Mutating a nanobody against ribosomal protein uS19

The target was small ribosomal subunit protein uS19 from unclassified Mycoplasmatales.

Target sequence: MSRSLKKELFINPKLKKKIDEYNKKIAELLKQGDEQKEIDKIYSNPIKVWSRSSTIYPEMIGFTIEIHKGKGFTKRQITQNMVGHKLGVFSPTRKTGKKGKAGTH

Starting nanobody, numbered sequentially rather than by an antibody scheme: QVQLQESGGGTVQPGGSLKLSCSAAPEYASSINYMGWFRQAPGQEREFVAGITIYSGTTYYADSVKGRFTISRDNAMNAVYLQMNSVKAEDTAVYYCAALIPVPYGNNLKQYIYWGQGTQVTVSS

Co-folded model of the target and the binder:
Amino acid sequence: MSRSLKKELFINPKLKKKIDEYNKKIAELLKQGDEQKEIDKIYSNPIKVWSRSSTIYPEMIGFTIEIHKGKGFTKRQITQNMVGHKLGVFSPTRKTGKKGKAGTH
Amino acid sequence: QVQLQESGGGTVQPGGSLKLSCSAAPEYASSINYMGWFRQAPGQEREFVAGITIYSGTTYYADSVKGRFTISRDNAMNAVYLQMNSVKAEDTAVYYCAALIPVPYGNNLKQYIYWGQGTQVTVSS
């Protein structure tokens, strides 16, 4: 039995739909042979995501995601080493409390 | 340096079969989602033949090759194969592998279309 990806991965349906749409458009552009600028626009167009619990899956690699963090978003490009982690891991929430000499390690 | 390496070209009789391979240099292999094949006959524009999304396995074919050619992937290697069956004289061309390859660009990656050097397929009696 393959163990490359777990079947129970959660992803927000709107995010999945957007990723599927973009991947289809990229595939169509590749059929035309030289649409570099249009492909660049698709990968660089930020996708805002509030669902911090969504798992990053391989088809997301290369896309630009803005991950909600309470006050604003953290913009990240998805890379292979991020696959399998939840989006929220890469957009730390607002720092809590004070950073001080006494409380630091 | 980034290289797409094609192999498997050669001479084949009409109705015969041939299998082409394309692989990407290791430093980019895990980040490539899109690979495919194009071909160019003398005096013609380069045309799409087949494509595949590496991670999902979704395949695309030109109408002229549907039912005769099959594109497949090696999930571990980011490599693709083009199985050419029932070949016809019109399939004679240089076959090029293509991929979207991520290249550092500022603080981000840019997905750039990259072409192999090509491999000749000749269908002749």

All structures and binding effects described here were predicted by computation, and none was measured.

Variant 1. The binder received arginine in place of Tyr34 in CDR1 and leucine in place of Tyr55 in CDR2. Predicted binding was preserved, and the starting sequence remained the working design. Tyr34 had hydrogen-bonded to target Asn23 and packed against that helix at Ile26, Ala27 and Leu30. In a shifted pose, arginine lost the packing but hydrogen-bonded to target Asn23, Tyr43 and the backbone of Glu59 and Ile61. Position 55 kept target Pro58 and exchanged Glu59 and Ile61 for Gln80. Gains and losses apparently balanced.

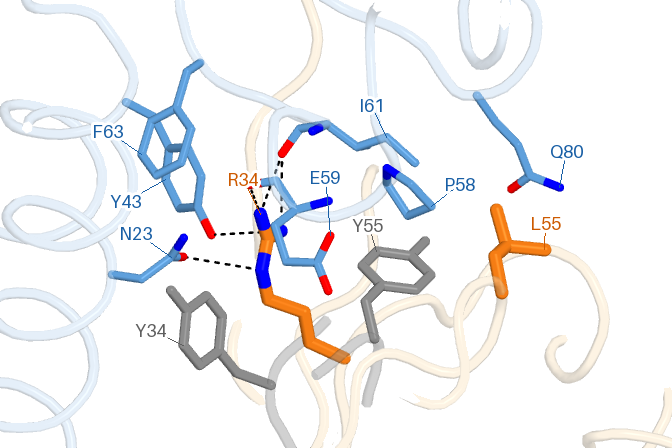
Arginine in place of Tyr34 and leucine in place of Tyr55 near target Asn23, Tyr43 and Pro58, with old side chains gray, new ones orange and target residues blue. Throughout, dashed lines are the polar contacts of just the one model drawn; only those that persist from model to model count as bonds in the text.

Variant 2. With glutamate in place of binder Tyr34 and phenylalanine in place of Tyr55, the predicted interface became much weaker, and the pair was dropped. No reliable pose emerged. A negative charge probably suited the nonpolar target residues Ile26, Ala27 and Leu30 poorly, although the two mutations were not separated.

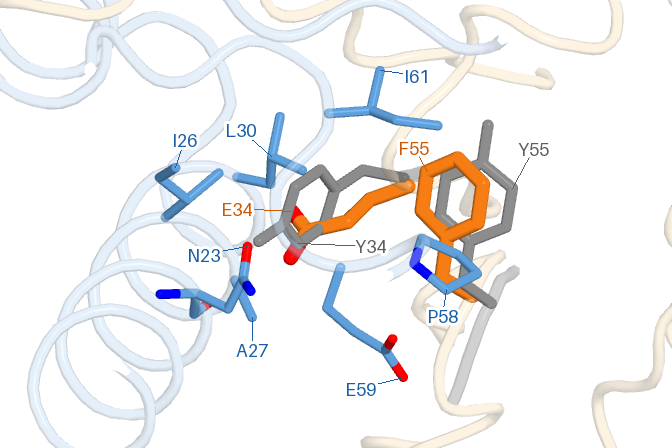
Glutamate in place of Tyr34 and phenylalanine in place of Tyr55, overlaid on the earlier pose near target Asn23, Leu30 and Pro58.

Variant 3. Phenylalanine in place of Leu100, in the binder's CDR3, seemed to strongly disfavor complex formation in the prediction and was rejected. Leucine had sat against target Leu30, Ile39 and Tyr43, whereas the variant could not be placed with confidence. Both side chains are hydrophobic, so shape was the likelier problem: a broad, rigid ring may not have fitted.

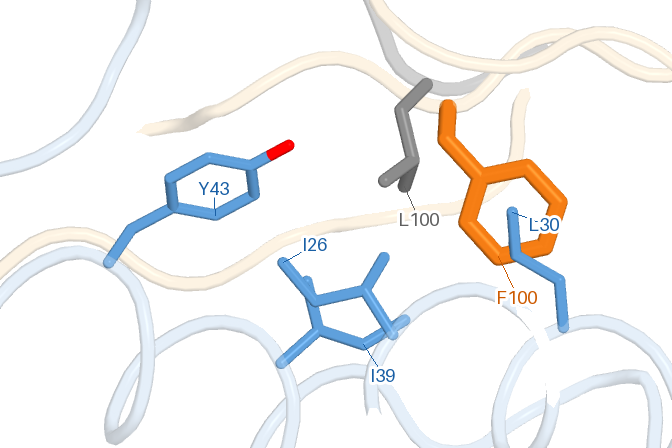
Phenylalanine in place of Leu100, overlaid on the earlier pose near target Leu30, Ile39 and Tyr43.

Variant 4. With valine in place of Ile113 in CDR3, predicted binding was impaired, so the binder kept isoleucine. That residue had packed against target Leu30, Asp34, Gln36 and Ile39, with a backbone hydrogen bond to Gln36. Valine is one carbon shorter and may have covered this surface less well, but the pose was too uncertain to tell.

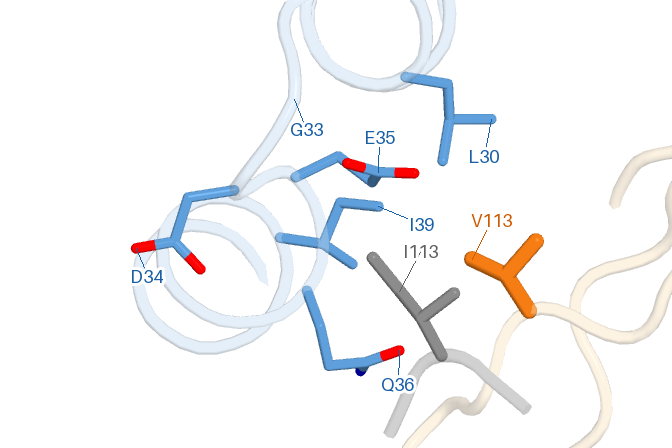
Valine in place of Ile113 near target Leu30, Asp34, Gln36 and Ile39.

Variant 5. Aspartate in place of binder Tyr34, with lysine in place of Tyr55, made the modelled interface much weaker and was discarded. The model found no dependable arrangement. Two rings that had lain against the target, one by Leu30 and one by Pro58, had become charged groups that are costly to shield from water. Either could have been responsible.

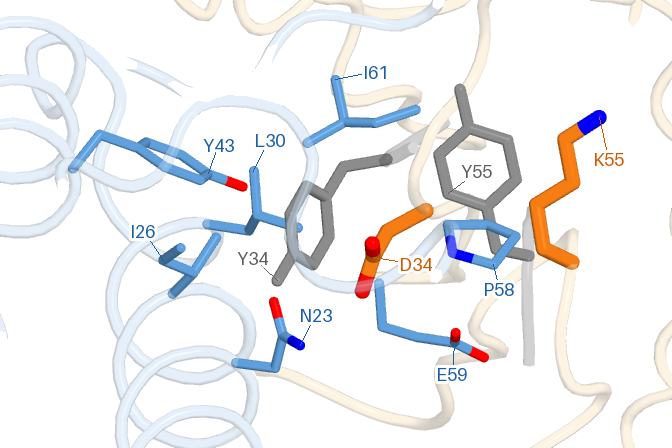
Aspartate in place of Tyr34 and lysine in place of Tyr55 near target Asn23, Leu30, Pro58 and Glu59.

Variant 6. Phenylalanine in place of binder Tyr34 and tryptophan in place of Leu100 were predicted to strongly disfavor the complex, and neither was kept. Again the pose was unresolved. Phenylalanine lacked the hydroxyl available for bonding to target Asn23, while tryptophan was bulkier than the ring tried in variant 3. Lost bonding, crowding or both could explain the result.

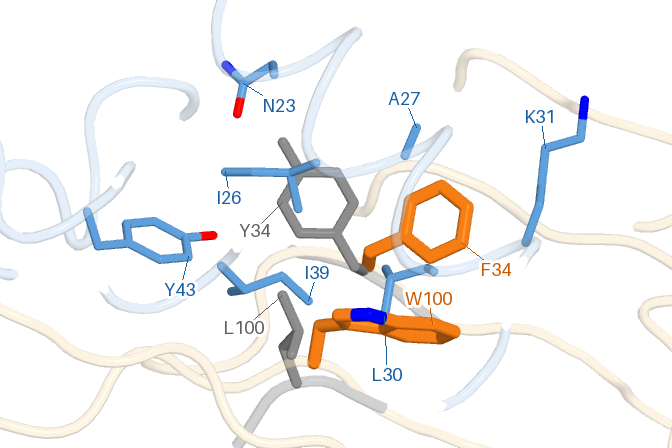
Phenylalanine in place of Tyr34 and tryptophan in place of Leu100, overlaid on the earlier pose near target Asn23, Leu30 and Ile39.

Variant 7. With histidine in place of binder Tyr34, predicted binding was greatly improved, and this became the working design. Histidine kept a hydrogen bond to target Asn23 and packed against Asn23, Ile26 and Leu30, while binder Asn33 gained its own bond to Asn23. Several other contacts disappeared, including tyrosine's bond to the Asn23 backbone. A smaller polar ring may have let CDR1 settle more comfortably against the helix.

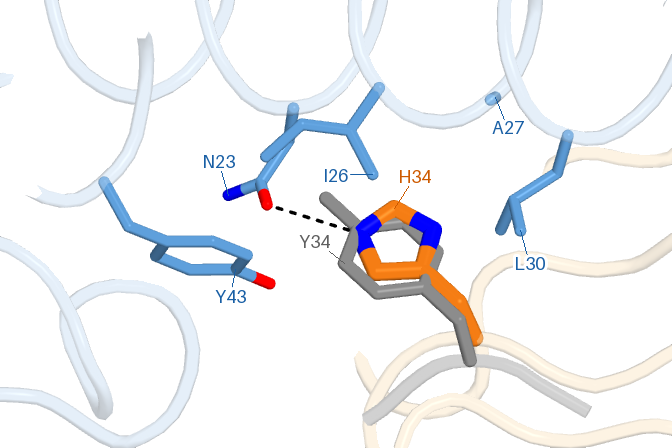
Histidine in place of Tyr34 near target Asn23, Ile26 and Leu30.

Variant 8. With arginine in place of Asn108 in CDR3, the computed interface became stronger, and the mutation was carried forward. Both residues only grazed target Gln77, so their direct contacts did not explain the gain. Elsewhere, binder Phe38 regained packing against target Lys31, and binder Lys110 against target Asp40.

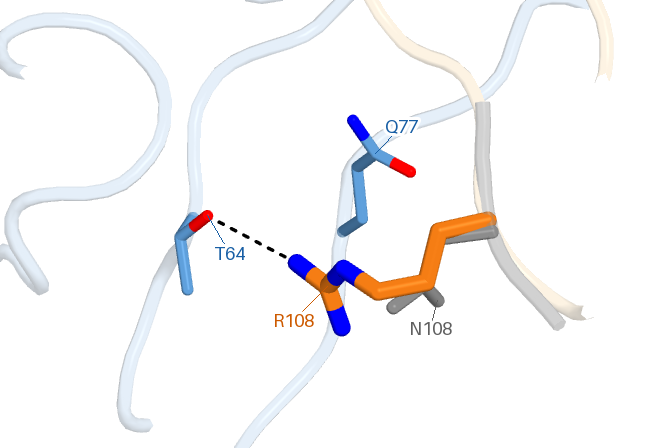
Arginine in place of Asn108 near target Thr64 and Gln77.

Variant 9. Arginine in place of Asn33 in CDR1 appeared, in the model, to strongly disfavor complex formation and was not adopted. Asparagine had hydrogen-bonded to target Asn23. Arginine instead lay against target Tyr43 and Ile61 and bonded to the Ile61 backbone. Binder His34 also lost Asn23, and binder Gln111 moved its backbone bond from target Gln36 to Asp40. In this setting, the long side chain may have unsettled its neighbors.

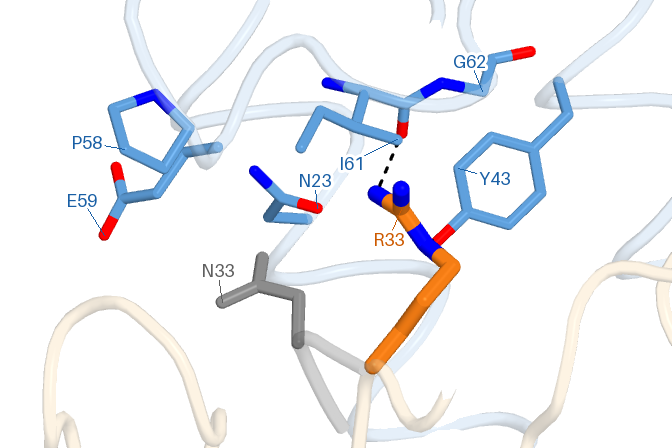
Arginine in place of Asn33 near target Asn23, Tyr43 and Ile61.

Variant 10. With proline in place of Leu109 in CDR3, predicted binding was severely impaired, and leucine stayed. Its backbone had hydrogen-bonded to target Gln77, whereas proline made no lasting contact. The pose shifted, and binder Lys110 lost its packing on target Asp40. Proline has no amide hydrogen and restricts the backbone, either of which could have disrupted this stretch of loop.

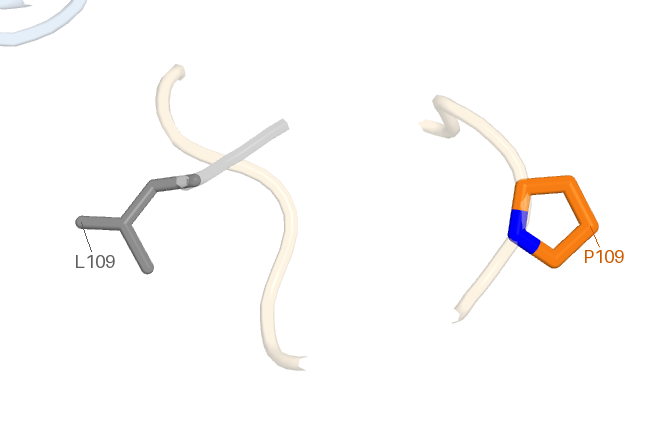
Proline in place of Leu109, with the old binder overlaid on the new pose and no target residue close enough to draw.

Variant 11. With glutamine in place of Thr53 in CDR2 and proline in place of Gln111 in CDR3, the predicted interface became stronger, and both entered the working design. Position 53 only brushed the target helix around Ala27, before and after. Pro111 kept the backbone bond to target Gln36 and the packing on Tyr43, and added Ile39 and Asp40. Its compact nonpolar ring plausibly suited this helical surface, although neither mutation was tested alone.

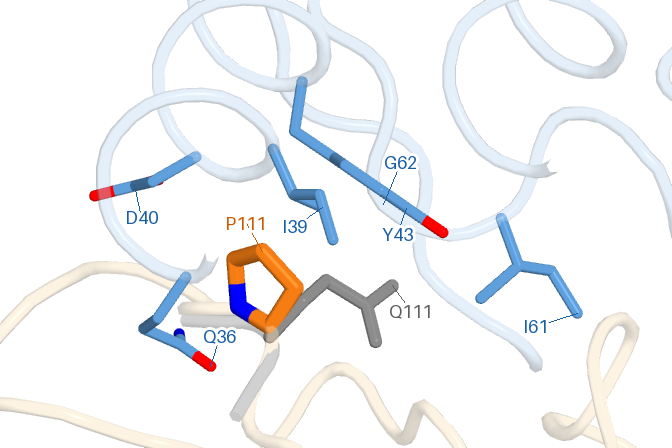
Proline in place of Gln111 near target Gln36, Ile39, Asp40 and Tyr43.

Variant 12. Proline in place of binder Leu100 and lysine in place of Arg108 were expected to strongly disfavor the complex and were set aside. In the working design, Arg108 now formed a salt bridge with target Asp40. Lysine carried the same charge but held no steady contact. Pro100 still touched target Ile39 and Tyr43 and added Leu30, yet may have distorted the base of CDR3. The two effects could not be separated.

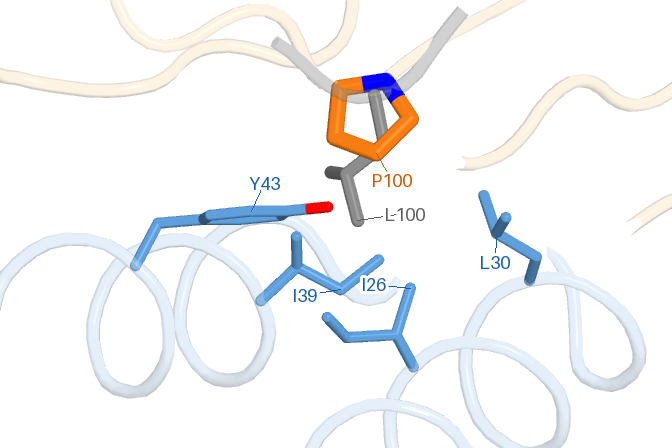
Proline in place of Leu100 near target Leu30, Ile39 and Tyr43, with the old binder overlaid on the new pose.

Variant 13. With phenylalanine in place of Tyr55 and isoleucine in place of Ser56, both in CDR2, predicted binding was preserved, and the working design stood. Phenylalanine packed against target Pro58 and Glu59 as tyrosine had, and position 56 still only skimmed Glu59. Neither hydroxyl seemed necessary, which suggested that glutamate had been the more damaging mutation in variant 2.

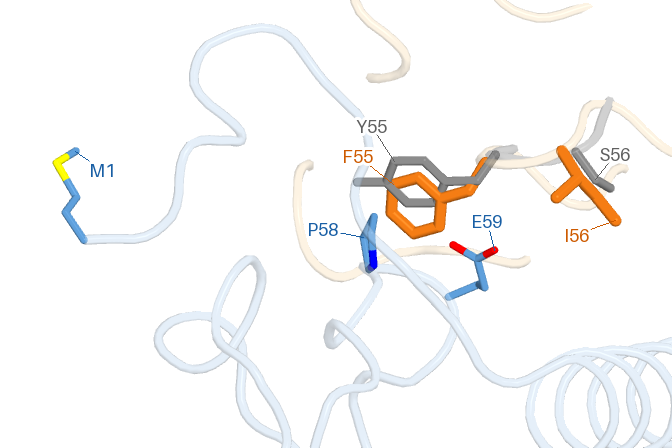
Phenylalanine in place of Tyr55 and isoleucine in place of Ser56 near target Pro58 and Glu59.

Variant 14. With arginine in place of binder Ile113, the modelled interface became weaker, and isoleucine was retained. Isoleucine had packed against target Leu30. Arginine kept that contact, reached target Gly33 and hydrogen-bonded to the Leu30 backbone. The extra contacts may not have repaid the cost of confining a flexible, charged side chain beside a hydrophobic one.

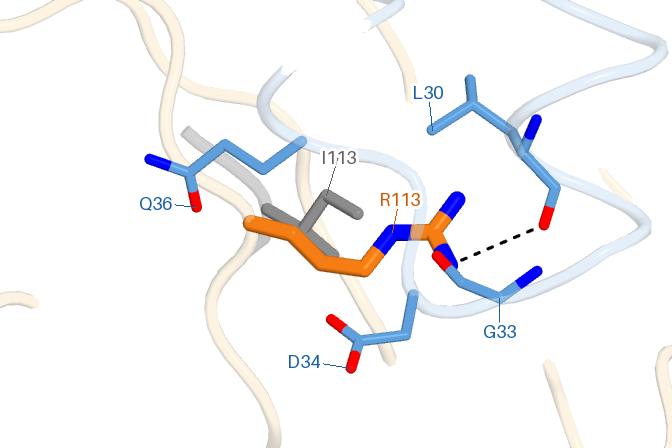
Arginine in place of Ile113 near target Leu30 and Gly33.

Variant 15. Tyrosine in place of binder His34, a return to the starting residue, was predicted to disfavor complex formation, so histidine remained. Both rings packed against target Ile26, Ala27 and Leu30 and bonded to Asn23. Tyrosine recovered its bond to the Asn23 backbone but lost packing on that residue, and binder Asn33 switched its bond from target Asn23 to Tyr43. As in variant 7, the smaller ring seemed the better fit.

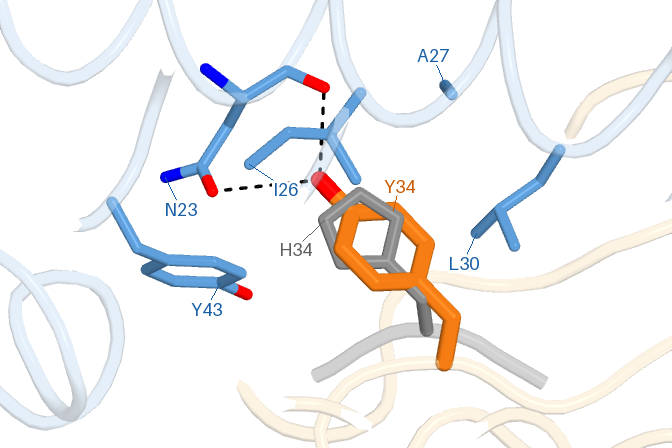
Tyrosine in place of His34 near target Asn23, Ile26, Ala27 and Leu30.

Variant 16. With arginine in place of Asn33 in CDR1 and leucine in place of Pro102 in CDR3, predicted binding was improved, and the pair joined the working design. Position 33 left target Asn23, packed against Ile61 and bonded to the Pro58 backbone. Position 102 kept target Ile61 and exchanged Gly62 for Tyr43. Binder His34 lost Asn23 here too, so that loss alone could not account for variant 9. Leucine may have covered the hydrophobic patch and steered arginine toward a better partner, but the mutations from variant 11 were also present by then.

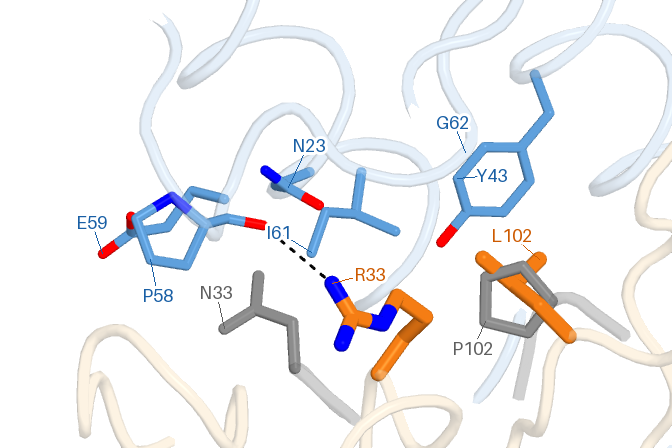
Leucine in place of Pro102 and arginine in place of Asn33 near target Tyr43, Pro58 and Ile61.

Variant 17. With tryptophan in place of binder Arg33 and threonine in place of Leu109, the computed interface became much weaker, and both were rejected. Tryptophan stayed against target Ile61 and bonded to its backbone instead of Pro58's. Threonine bonded to target Gln77 and the Gly62 backbone but lost leucine's packing on Gln77. Binder Leu102 lost target Ile61, and binder Arg108 lost a hydrogen bond to target Ser44. Crowding near Ile61 or a polar residue at 109 may have disturbed CDR3.

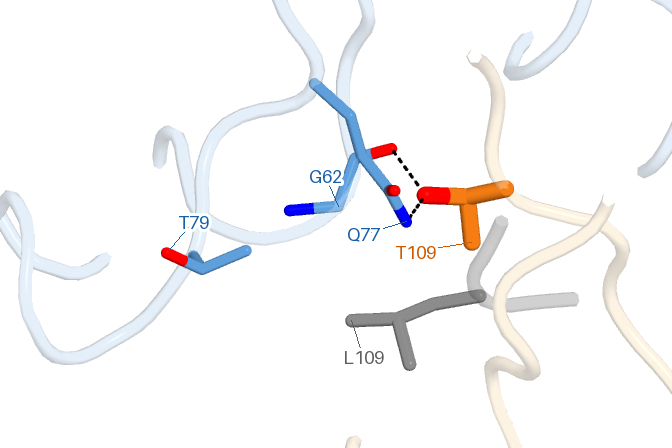
Threonine in place of Leu109 near target Gly62, Gln77 and Thr79.

Variant 18. Threonine in place of Ser30 in CDR1 seemed to leave predicted complex formation unaffected and was not carried forward. Both small side chains rested against target Gln80, and the extra methyl group apparently added little.

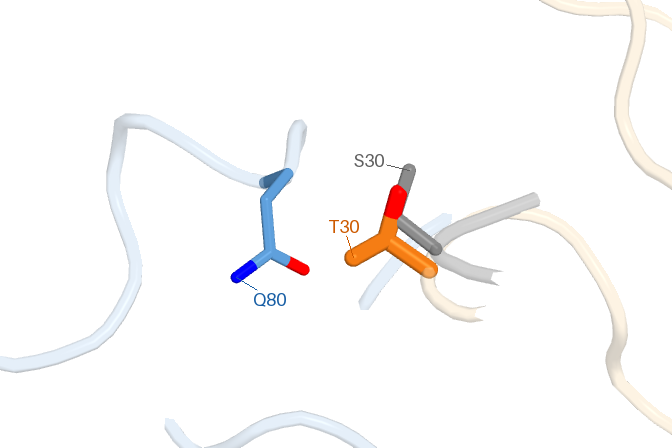
Threonine in place of Ser30 near target Gln80.

The best design overall was variant 16, with Arg33, His34, Gln53, Leu102, Arg108 and Pro111 as its mutations. It was predicted to bind far better than the starting nanobody, with a confidently modelled interface.

Final sequence: QVQLQESGGGTVQPGGSLKLSCSAAPEYASSIRHMGWFRQAPGQEREFVAGIQIYSGTTYYADSVKGRFTISRDNAMNAVYLQMNSVKAEDTAVYYCAALILVPYGNRLKPYIYWGQGTQVTVSS

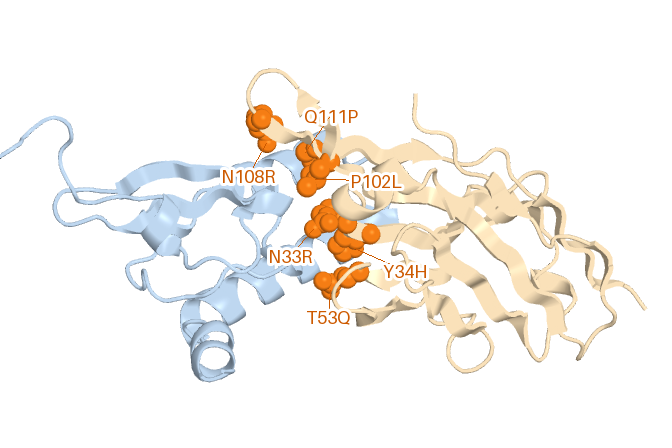
The whole final complex, with the target pale blue, the binder pale orange and side chains that differ from the start as orange spheres.

The predictions favored close-fitting side chains over the target's hydrophobic residues. Binder His34 covered target Ile26, Ala27 and Leu30, and was the clearest single gain. Binder Leu100 and Ile113 also met target Leu30, while binder Leu102 spanned target Tyr43 and Ile61, and binder Pro111 lay on target Ile39, Asp40 and Tyr43. Binder Phe38, Phe48 and Tyr60 added aromatic packing around target Lys31.

Among polar contacts, the predictions favored binder Arg108 beside target Asp40 and Ser44, and backbone bonds from binder positions 109 and 111 to target Gln77 and Gln36. Binder Arg33, bonded to the target Pro58 backbone, was favored only in the design that also carried Gln53, Leu102 and Pro111. Binder positions 30, 55 and 56 tolerated some change.

The predictions argued against phenylalanine at binder position 100, proline at 109, and valine or arginine at 113. Acidic residues at 34, tryptophan at 33 or 100, proline at 100, lysine at 108 and threonine at 109 were also suspect, although each was tried only alongside another mutation.